Nanobody design against a bacterial PemK/MazF family toxin: a review of the variants

Target, a PemK/MazF family toxin from a bacterial type II toxin-antitoxin system: MLRKTKRKIVLAPFPFDDLSSDKIRPALRLTRIIGTHRQTVLAYITSKVPPSPLTSDLILDSSHPDFALTGLKITSTLRIHLLYTIANDHILRELGELPPAFDAEVDERLRSLFELAS
Starting binder, a nanobody: QVQLQESGGGLEQAGDSLRLSCAASGLTSDSAEMGWFRQAPGKEREFVAYIELRDNKRYYTNSVKGRFTISRDNAKNTVYLQMNSLKPEDTAVYYCARFEPRKGSNPFEFDIYWGQGTQVTVSS

Backbone model:
């Protein structure tokens, strides 16, 4: 039985930009490295906090006592509905990790997004 | 607004060394990062190394750690990639990149400026 992958916050290219490497931004790595092409699934992080967050949004509040573990500098939004796959060697560096206090909230949002049984 | 000029590419034998240079000009900030990416034939561009100009922190992809070294000159507008113990797998076009922080956003959000690339070929 494999242990659950520790969720890291990484700096990586955003795949929807022209020439994929034109913008670099934070993301949450959700999976271990997968397959012979060494891919991983990331969730988008933005420095913008929407006035009406979606149910799939998770606010990483800079006032949270464990916020420093993220490596982020300001309150940010994890947009769990914006998932993308990249080759692991396109990740520039690790910034930090998801604080354990948020693990269940991420799990719940992923479960809800994919309409999986609780 | 930022122009990048690479130099130093060429043909080498496995085990040899090569040094690439990248000079940046135009509108530059002291919070920028600079680095190197490479693209082998039929593959996507991949990260190699970069340096934070403010703090001189250096970052490398795993396949080059211990063999490649990124450095900068005293003027802070030229970076170098020293490539030692070259392998045929290092054959690629090497691109210099400069990451300028985006004004009014997360300090880890950058616009990227690219050089034209320089070919490095390593024969066995």
């Amino acid at each position: 039985m494999l242990r659950k992958t520790k969720r890291k916050i990484v700096l990586a290219p955003f795949p929807f930009d022209d020439l994929s490497s034109d913008k670099i931004r934070p993301a949450l790595r959700l999976t271990r490295i997968i397959g012979t092409h060494r891919q991983t699934v990331l969730a988008y992080i933005t420095s913008k906090v929407p006035p009406s967050p979606l149910t799939s949004d998770l606010i990483l509040d800079s006032s949270h006592p464990d916020f420093a573990l993220t490596g982020l500098k300001i309150t940010s939004t994890l947009r769990i509905h914006l998932l993308y796959t990249i080759a692991n060697d396109h990740i520039l560096r690790e910034l930090g990790e998801l604080p354990p206090a948020f693990d269940a909230e991420v799990d719940e949002r992923l479960r809800s997004l994919f309409e999986l049984a609780s | 607004q930022v122009q990048l000029q690479e130099s130093g590419g060429g043909l080498e034998q496995a085990g040899d060394s090569l040094r690439l240079s990248c000079a940046a000009s135009g509108l530059t900030s002291d919070s920028a990062e600079m680095g190197w990416f490479r693209q082998a034939p039929g593959k996507e561009r991949e990260f190699v190394a970069y340096i934070e100009l403010r703090d001189n922190k250096r970052y490398y992809t795993n396949s080059v750690k211990g063999r490649f070294t990124i450095s900068r000159d005293n003027a802070k507008n030229t970076v170098y990639l020293q490539m030692n113990s070259l392998k045929p797998e290092d054959t690629a076009v090497y691109y210099c990149a400069r990451f300028e922080p985006r004004k009014g956003s997360n300090p880890f959000e950058f616009d990227i400026y690219w050089g034209q690339g320089t070919q490095v070929t390593v024969s066995s």

Numbering runs sequentially along each chain as shown, so the nanobody positions do not follow a standard antibody scheme. Everything below, both the structures and the verdicts on binding, is computed from models of the two proteins together; nothing has been measured.

The site on the target is a mix of strands and loops. One strand runs from Asp22 to Pro26, with Leu11 nearby. Around it lie Ile45 to Lys48, the loop from Gly71 to Ile74, and a stretch from Asp89 to Leu95. The surface is rich in positive charge, from Lys23, Arg25, Lys48, Lys73 and Arg93, with greasy patches between.

In the starting model, the nanobody's long CDR3 does much of the work. The backbones of its Phe110 and Ile112 pair with target Ile24 and Asp22, and its Glu109 forms a salt bridge with target Arg25. From CDR1 and CDR2, Glu33 and Glu52 reach target Arg93, where Tyr50 and Tyr59 also sit. Framework residues Glu44 to Phe47 lie near target Asp89, His90 and Leu92.

The first variant puts leucine in place of Phe99, a CDR3 residue whose ring rests on target Leu92. The change is expected to help, and it enters the working design. Leu99 now sits against target Ile24 instead. A smaller, flexible greasy side chain may simply suit that neighbor better.

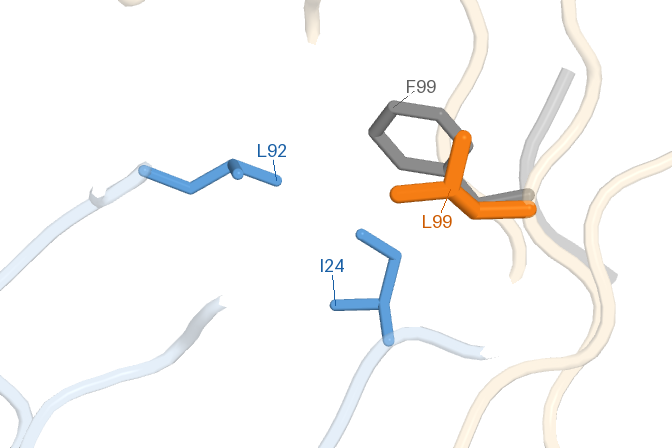
Leucine in place of Phe99, with the old side chain in gray, the new one in orange and target residues Ile24 and Leu92 in blue. In every panel, a dashed line is a polar contact in that particular model; some don't hold up in repeat predictions, and the text doesn't count them.

The next variant places leucine in place of Tyr59, in CDR2, where the tyrosine lies against target Arg93. This is expected to hurt badly, so Tyr59 stays. The model no longer settles on a trustworthy placement for Leu59, so its contacts cannot be read. Leucine is greasy but has no aromatic ring to offer the arginine's charged group, which may be the loss.

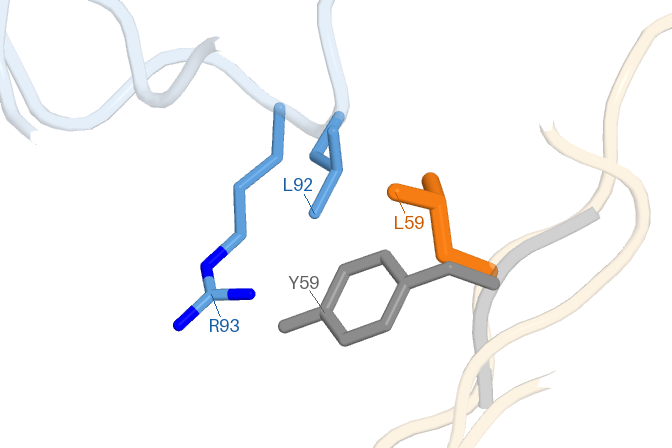
Leucine in place of Tyr59, with the variant laid onto the earlier design's pose, near target Leu92 and Arg93.

Two CDR3 changes come together in the following variant: leucine in place of Ser105, which makes only slight contact with target Ser47 and Ile74, and valine in place of Ile112, which touches Asp22 and Ile24 and pairs with Asp22 through its backbone. The pair is expected to help greatly, and both changes join the working design. Leu105 now covers part of target Lys48, while Val112 keeps the backbone pairing and also touches Lys23. The added greasy contact at 105 is a plausible source of the gain, but this variant cannot divide the credit.

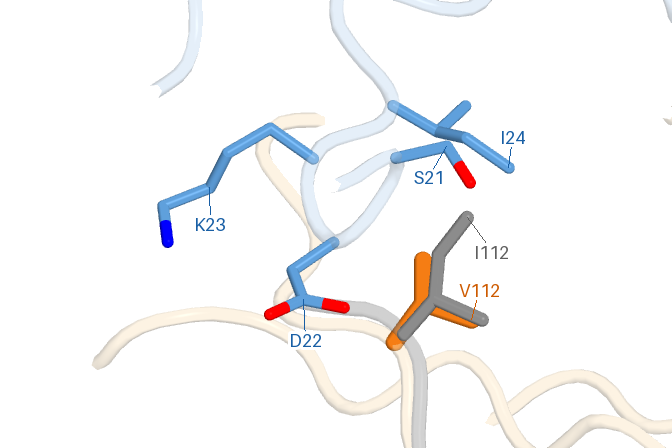
Valine in place of Ile112, beside target Ser21, Asp22, Lys23 and Ile24.

Another variant has tyrosine in place of Phe110, the CDR3 residue that sits on target Leu11 and Ile24 and pairs with Ile24 through its backbone. It is expected to hurt badly, and Phe110 is kept. Yet Tyr110 holds every one of those contacts. Elsewhere, the binder's Tyr50 loses a hydrogen bond to the backbone of target Leu92 and leans on Arg93 instead. That shift looks small beside the size of the predicted loss, which the contacts do not really explain.

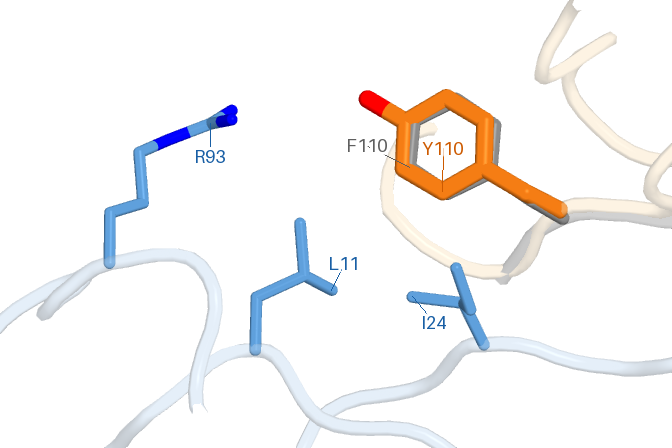
Tyrosine in place of Phe110, near target Leu11, Ile24 and Arg93.

At the same position, a variant carries tryptophan in place of Phe110, with the same starting contacts on Leu11 and Ile24. This too is expected to hurt badly, and the working design is unchanged. The model finds no dependable placement for Trp110. Its larger side chain may be too big for the space phenylalanine occupies.

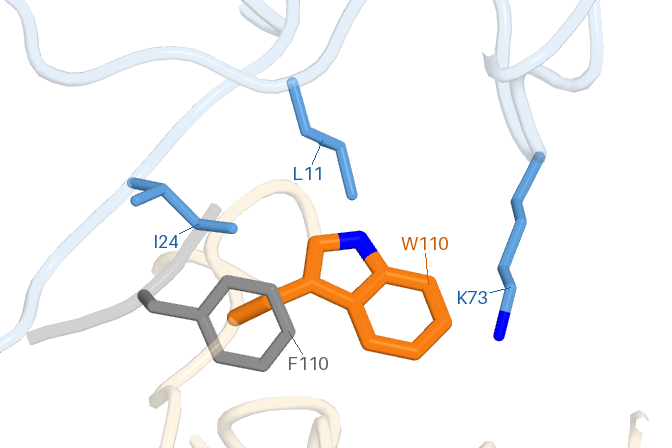
Tryptophan in place of Phe110, near target Leu11, Ile24 and Lys73.

The next variant tries phenylalanine in place of Leu105, which rests on target Lys48. It is expected to make almost no difference, and leucine stays. Phe105 lies on the same lysine, while the binder's Asp111 and Trp114 pick up contacts with target Lys23 and Asp22. Either greasy side chain seems able to cover Lys48.

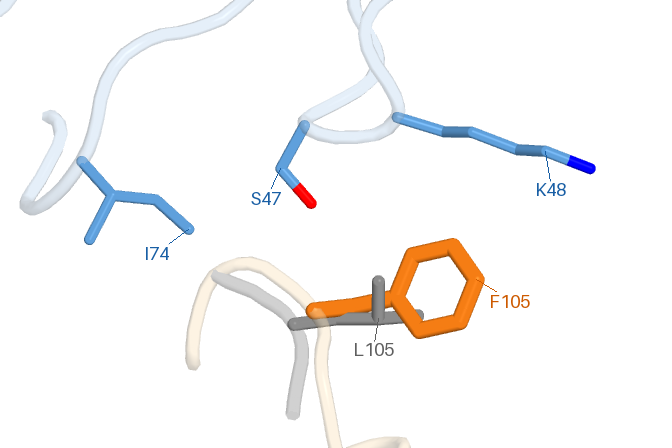
Phenylalanine in place of Leu105, near target Ser47, Lys48 and Ile74.

A paired variant puts arginine in place of Glu52, the CDR2 residue in a salt bridge with target Arg93, and tyrosine in place of Phe110, which still touches Leu11 and Ile24. The pair is expected to hurt badly, and neither change is kept. Neither new side chain has a reliable modeled position. Arginine at 52 would set positive charge against positive charge, but the tyrosine change is already predicted to be costly alone, so the blame cannot be assigned.

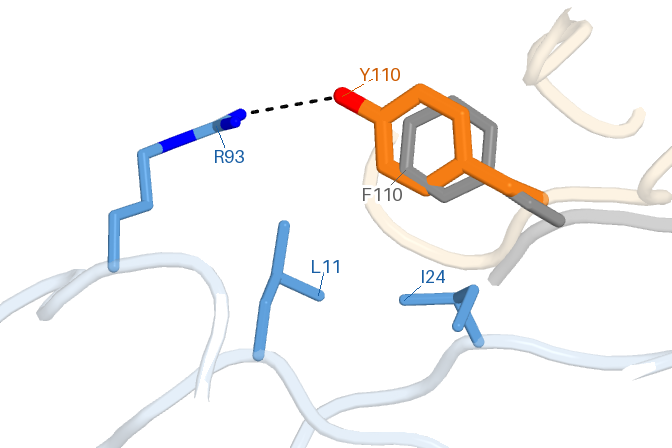
Tyrosine in place of Phe110, from the variant that also changes Glu52, near target Leu11, Ile24 and Arg93.

In the next variant, tryptophan stands in place of Glu109, a CDR3 residue that forms a salt bridge with target Arg25 and hydrogen bonds with Ser47. The expected effect is close to nil, and glutamate stays. Trp109 gives up the salt bridge but spreads over Arg25, Pro26, Ile45, Thr46, Ser47, Leu72, Ile74 and Ser76, and bonds to the backbone of Ile45. The binder's Asp111 also forms a salt bridge with Arg25. Broad contact appears to repay the lost charge pairing.

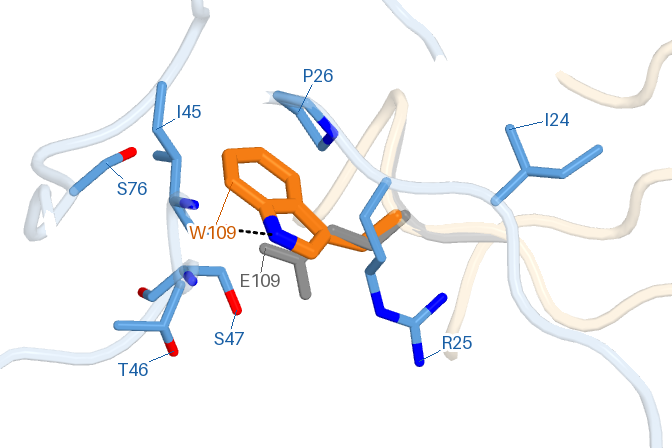
Tryptophan in place of Glu109, among target Ile24, Arg25, Pro26, Ile45, Thr46, Ser47 and Ser76.

Position 59 returns with serine in place of Tyr59, which still lies against target Arg93. It is expected to hurt badly, and tyrosine remains. Ser59 has no lasting contact with the target, and although Tyr50 moves onto Arg93, it loses its bond to the backbone of Leu92. A small polar side chain probably cannot replace the ring.

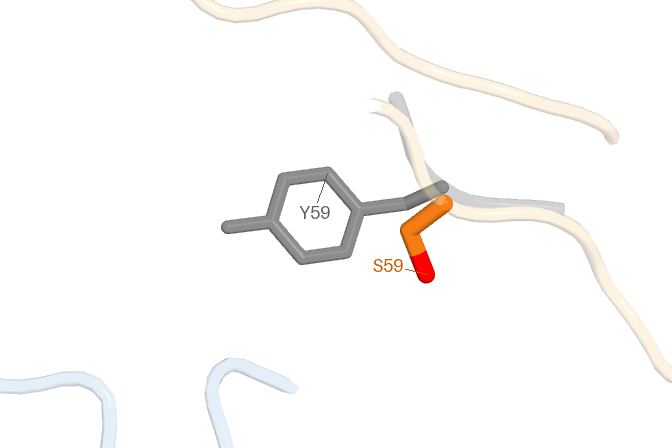
Serine in place of Tyr59, with the old binder laid onto the new pose and no target residue close enough to be drawn.

Two neighbors in CDR3 change in the following variant: valine in place of Asn106, whose backbone bonds to target Ser47 and which touches Ile74, and valine in place of Pro107, which sits on Lys73. Together they are expected to hurt, and neither is carried forward. Val106 keeps Ile74 but loses the bond to Ser47, while Val107 trades Lys73 for Ser47 and Ile74. Tyr50 also loses its bond to Leu92. The lost hydrogen bonds may matter, though the two changes cannot be told apart.

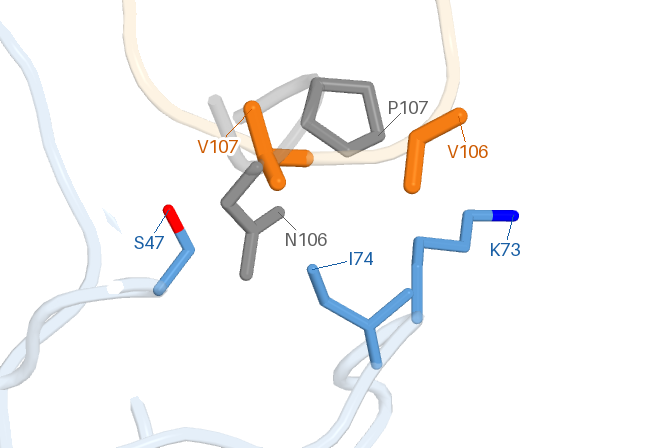
Valine in place of Asn106 and of Pro107, with the old binder laid onto the new pose, near target Ser47, Lys73 and Ile74.

The next variant puts glutamate in place of Arg102, a CDR3 residue sitting close to target Arg25 and Lys48, which carry the same charge. It is expected to help, and Glu102 joins the working design. It forms salt bridges with Lys23 and Arg25, so attraction likely replaces repulsion. Framework residues Glu46, Thr61 and Asn62 gain contacts at His90 and Asp89, while Asn106, Phe108 and Phe110 give up contacts with Ile74, Lys73 and Leu11.

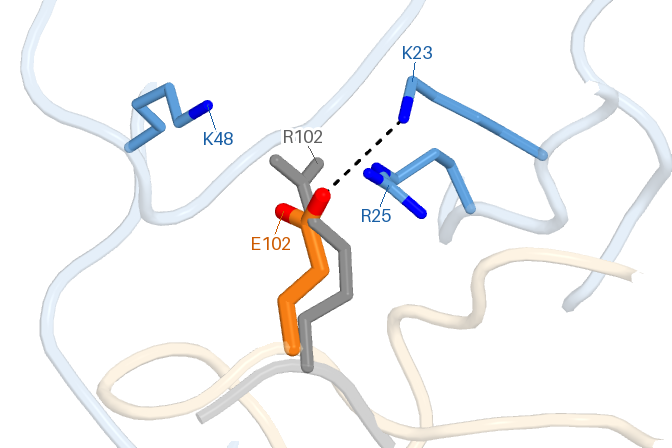
Glutamate in place of Arg102, near target Lys23, Arg25 and Lys48.

With that background in place, tyrosine in place of Phe110 is tried again. Phe110 now touches Ile24 and bonds through its backbone to Ile24 and Arg25. The change is expected to hurt, though less severely than before, and phenylalanine stays. Tyr110 repeats all these contacts; the one recorded loss is the bond from the binder's Asn62 to Asp89. That may contribute, but it is thin evidence.

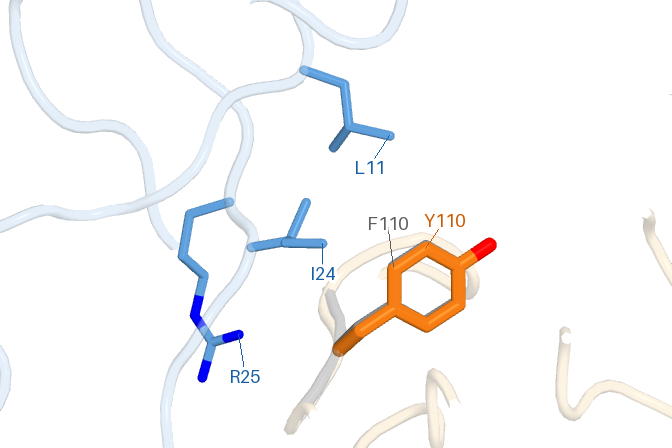
Tyrosine in place of Phe110 in the design carrying Glu102, near target Leu11, Ile24 and Arg25.

Another pair combines valine in place of Tyr59, which lies on Arg93, with glutamine in place of Asn106, whose side chain now bonds to Ser76 and to the backbones of Lys73 and Ile74. It is expected to hurt badly, and both original residues stay. Gln106 keeps those bonds and adds contact with Ser47, Leu72 and Ile74, whereas Val59 merely grazes Leu92. Losing the tyrosine ring is the likelier cause, though the pairing leaves room for doubt.

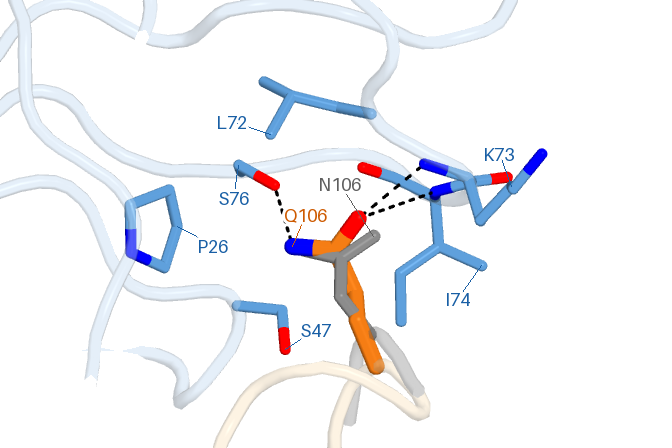
Glutamine in place of Asn106, near target Pro26, Ser47, Leu72, Lys73, Ile74 and Ser76.

Three changes arrive together next: alanine in place of Glu33 and isoleucine in place of Met34, both in CDR1 and neither in steady contact with the target, plus tyrosine in place of Phe110, which holds Ile24 and Arg25 as before. The trio is expected to help, and all three enter the working design. Ala33 and Ile34 still touch nothing on the target, Tyr110 keeps its contacts, and Asp111 gains a salt bridge with Arg25 as Asn62 loses its bond to Asp89. Since tyrosine alone is predicted to be harmful in this background, the CDR1 changes probably supply the benefit, but the contacts do not show how.

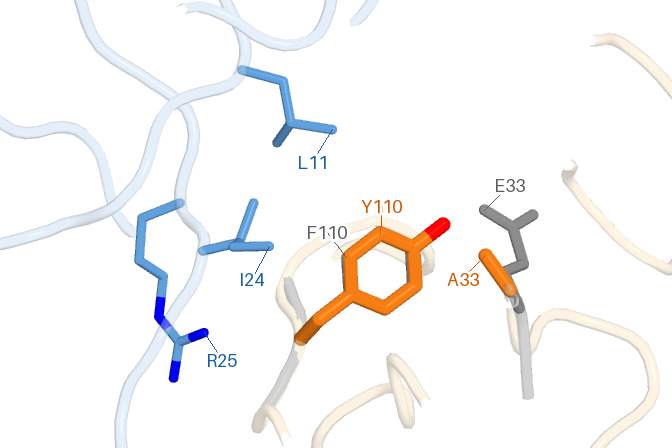
Tyrosine in place of Phe110 and alanine in place of Glu33, near target Leu11, Ile24 and Arg25.

One more variant puts isoleucine back in place of Val112, which pairs with Asp22 through its backbone and touches Asp22, Lys23 and Ile24. It is expected to change next to nothing, and valine stays. Ile112 keeps every contact, although Asp111 loses its salt bridge with Arg25. The two side chains are similar in shape and greasiness, and the backbone pairing does not depend on which is present.

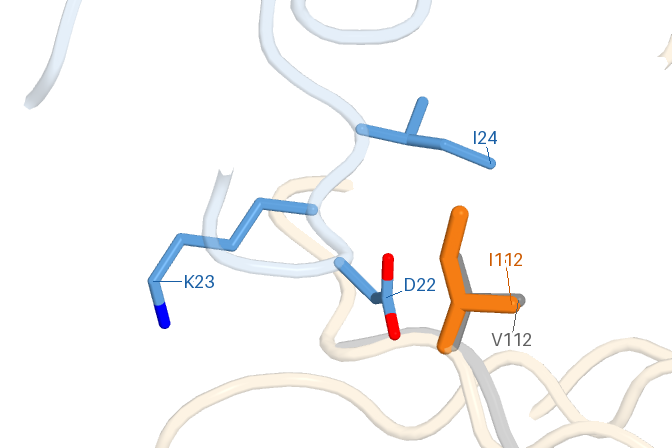
Isoleucine in place of Val112, near target Asp22, Lys23 and Ile24.

The best design overall is therefore the one with Ala33, Ile34, Leu99, Glu102, Leu105, Tyr110 and Val112, and it is predicted to bind far better than the starting nanobody.

Final design: QVQLQESGGGLEQAGDSLRLSCAASGLTSDSAAIGWFRQAPGKEREFVAYIELRDNKRYYTNSVKGRFTISRDNAKNTVYLQMNSLKPEDTAVYYCARLEPEKGLNPFEYDVYWGQGTQVTVSS

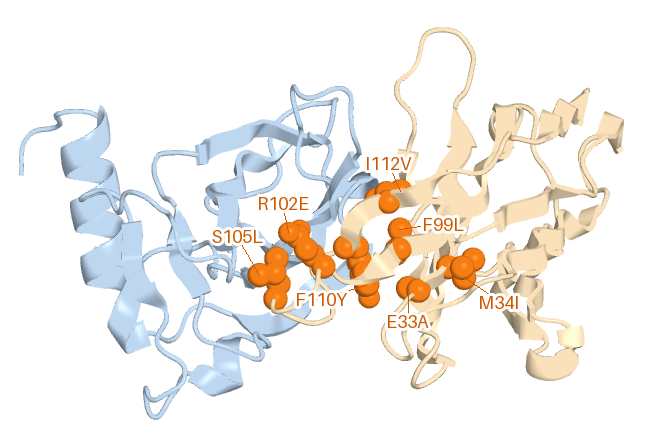
The whole final complex, with the target in pale blue, the binder in pale orange and the side chains that differ from the start as orange spheres.

What the predictions favor on this target is a CDR3 that pairs with the Asp22 to Ile24 strand and brings negative charge to the basic surface around it. Glutamate at 102 answers Lys23, Arg25 and Lys48, where arginine faced its own charge. Position 109 accepts either glutamate, for Arg25, or a broad tryptophan. Position 105 wants a greasy side chain over Lys48, leucine or phenylalanine alike. Leucine suits 99, and valine or isoleucine serves at 112.

Tyrosine at 59, against Arg93, looks hardest to replace: leucine and serine are each predicted to be very costly, and valine fares no better in a paired change. Position 110 should not take tryptophan, and tyrosine there is favored only alongside Ala33 and Ile34. Asn106, with its hydrogen bonds around Ser47 and Ile74, is best left alone, as is Glu52 opposite Arg93, though both were changed only in company. Above all, avoid adding positive charge facing this basic surface, and be wary of judging a change by its contacts alone, because position 110 shows how much the background can matter.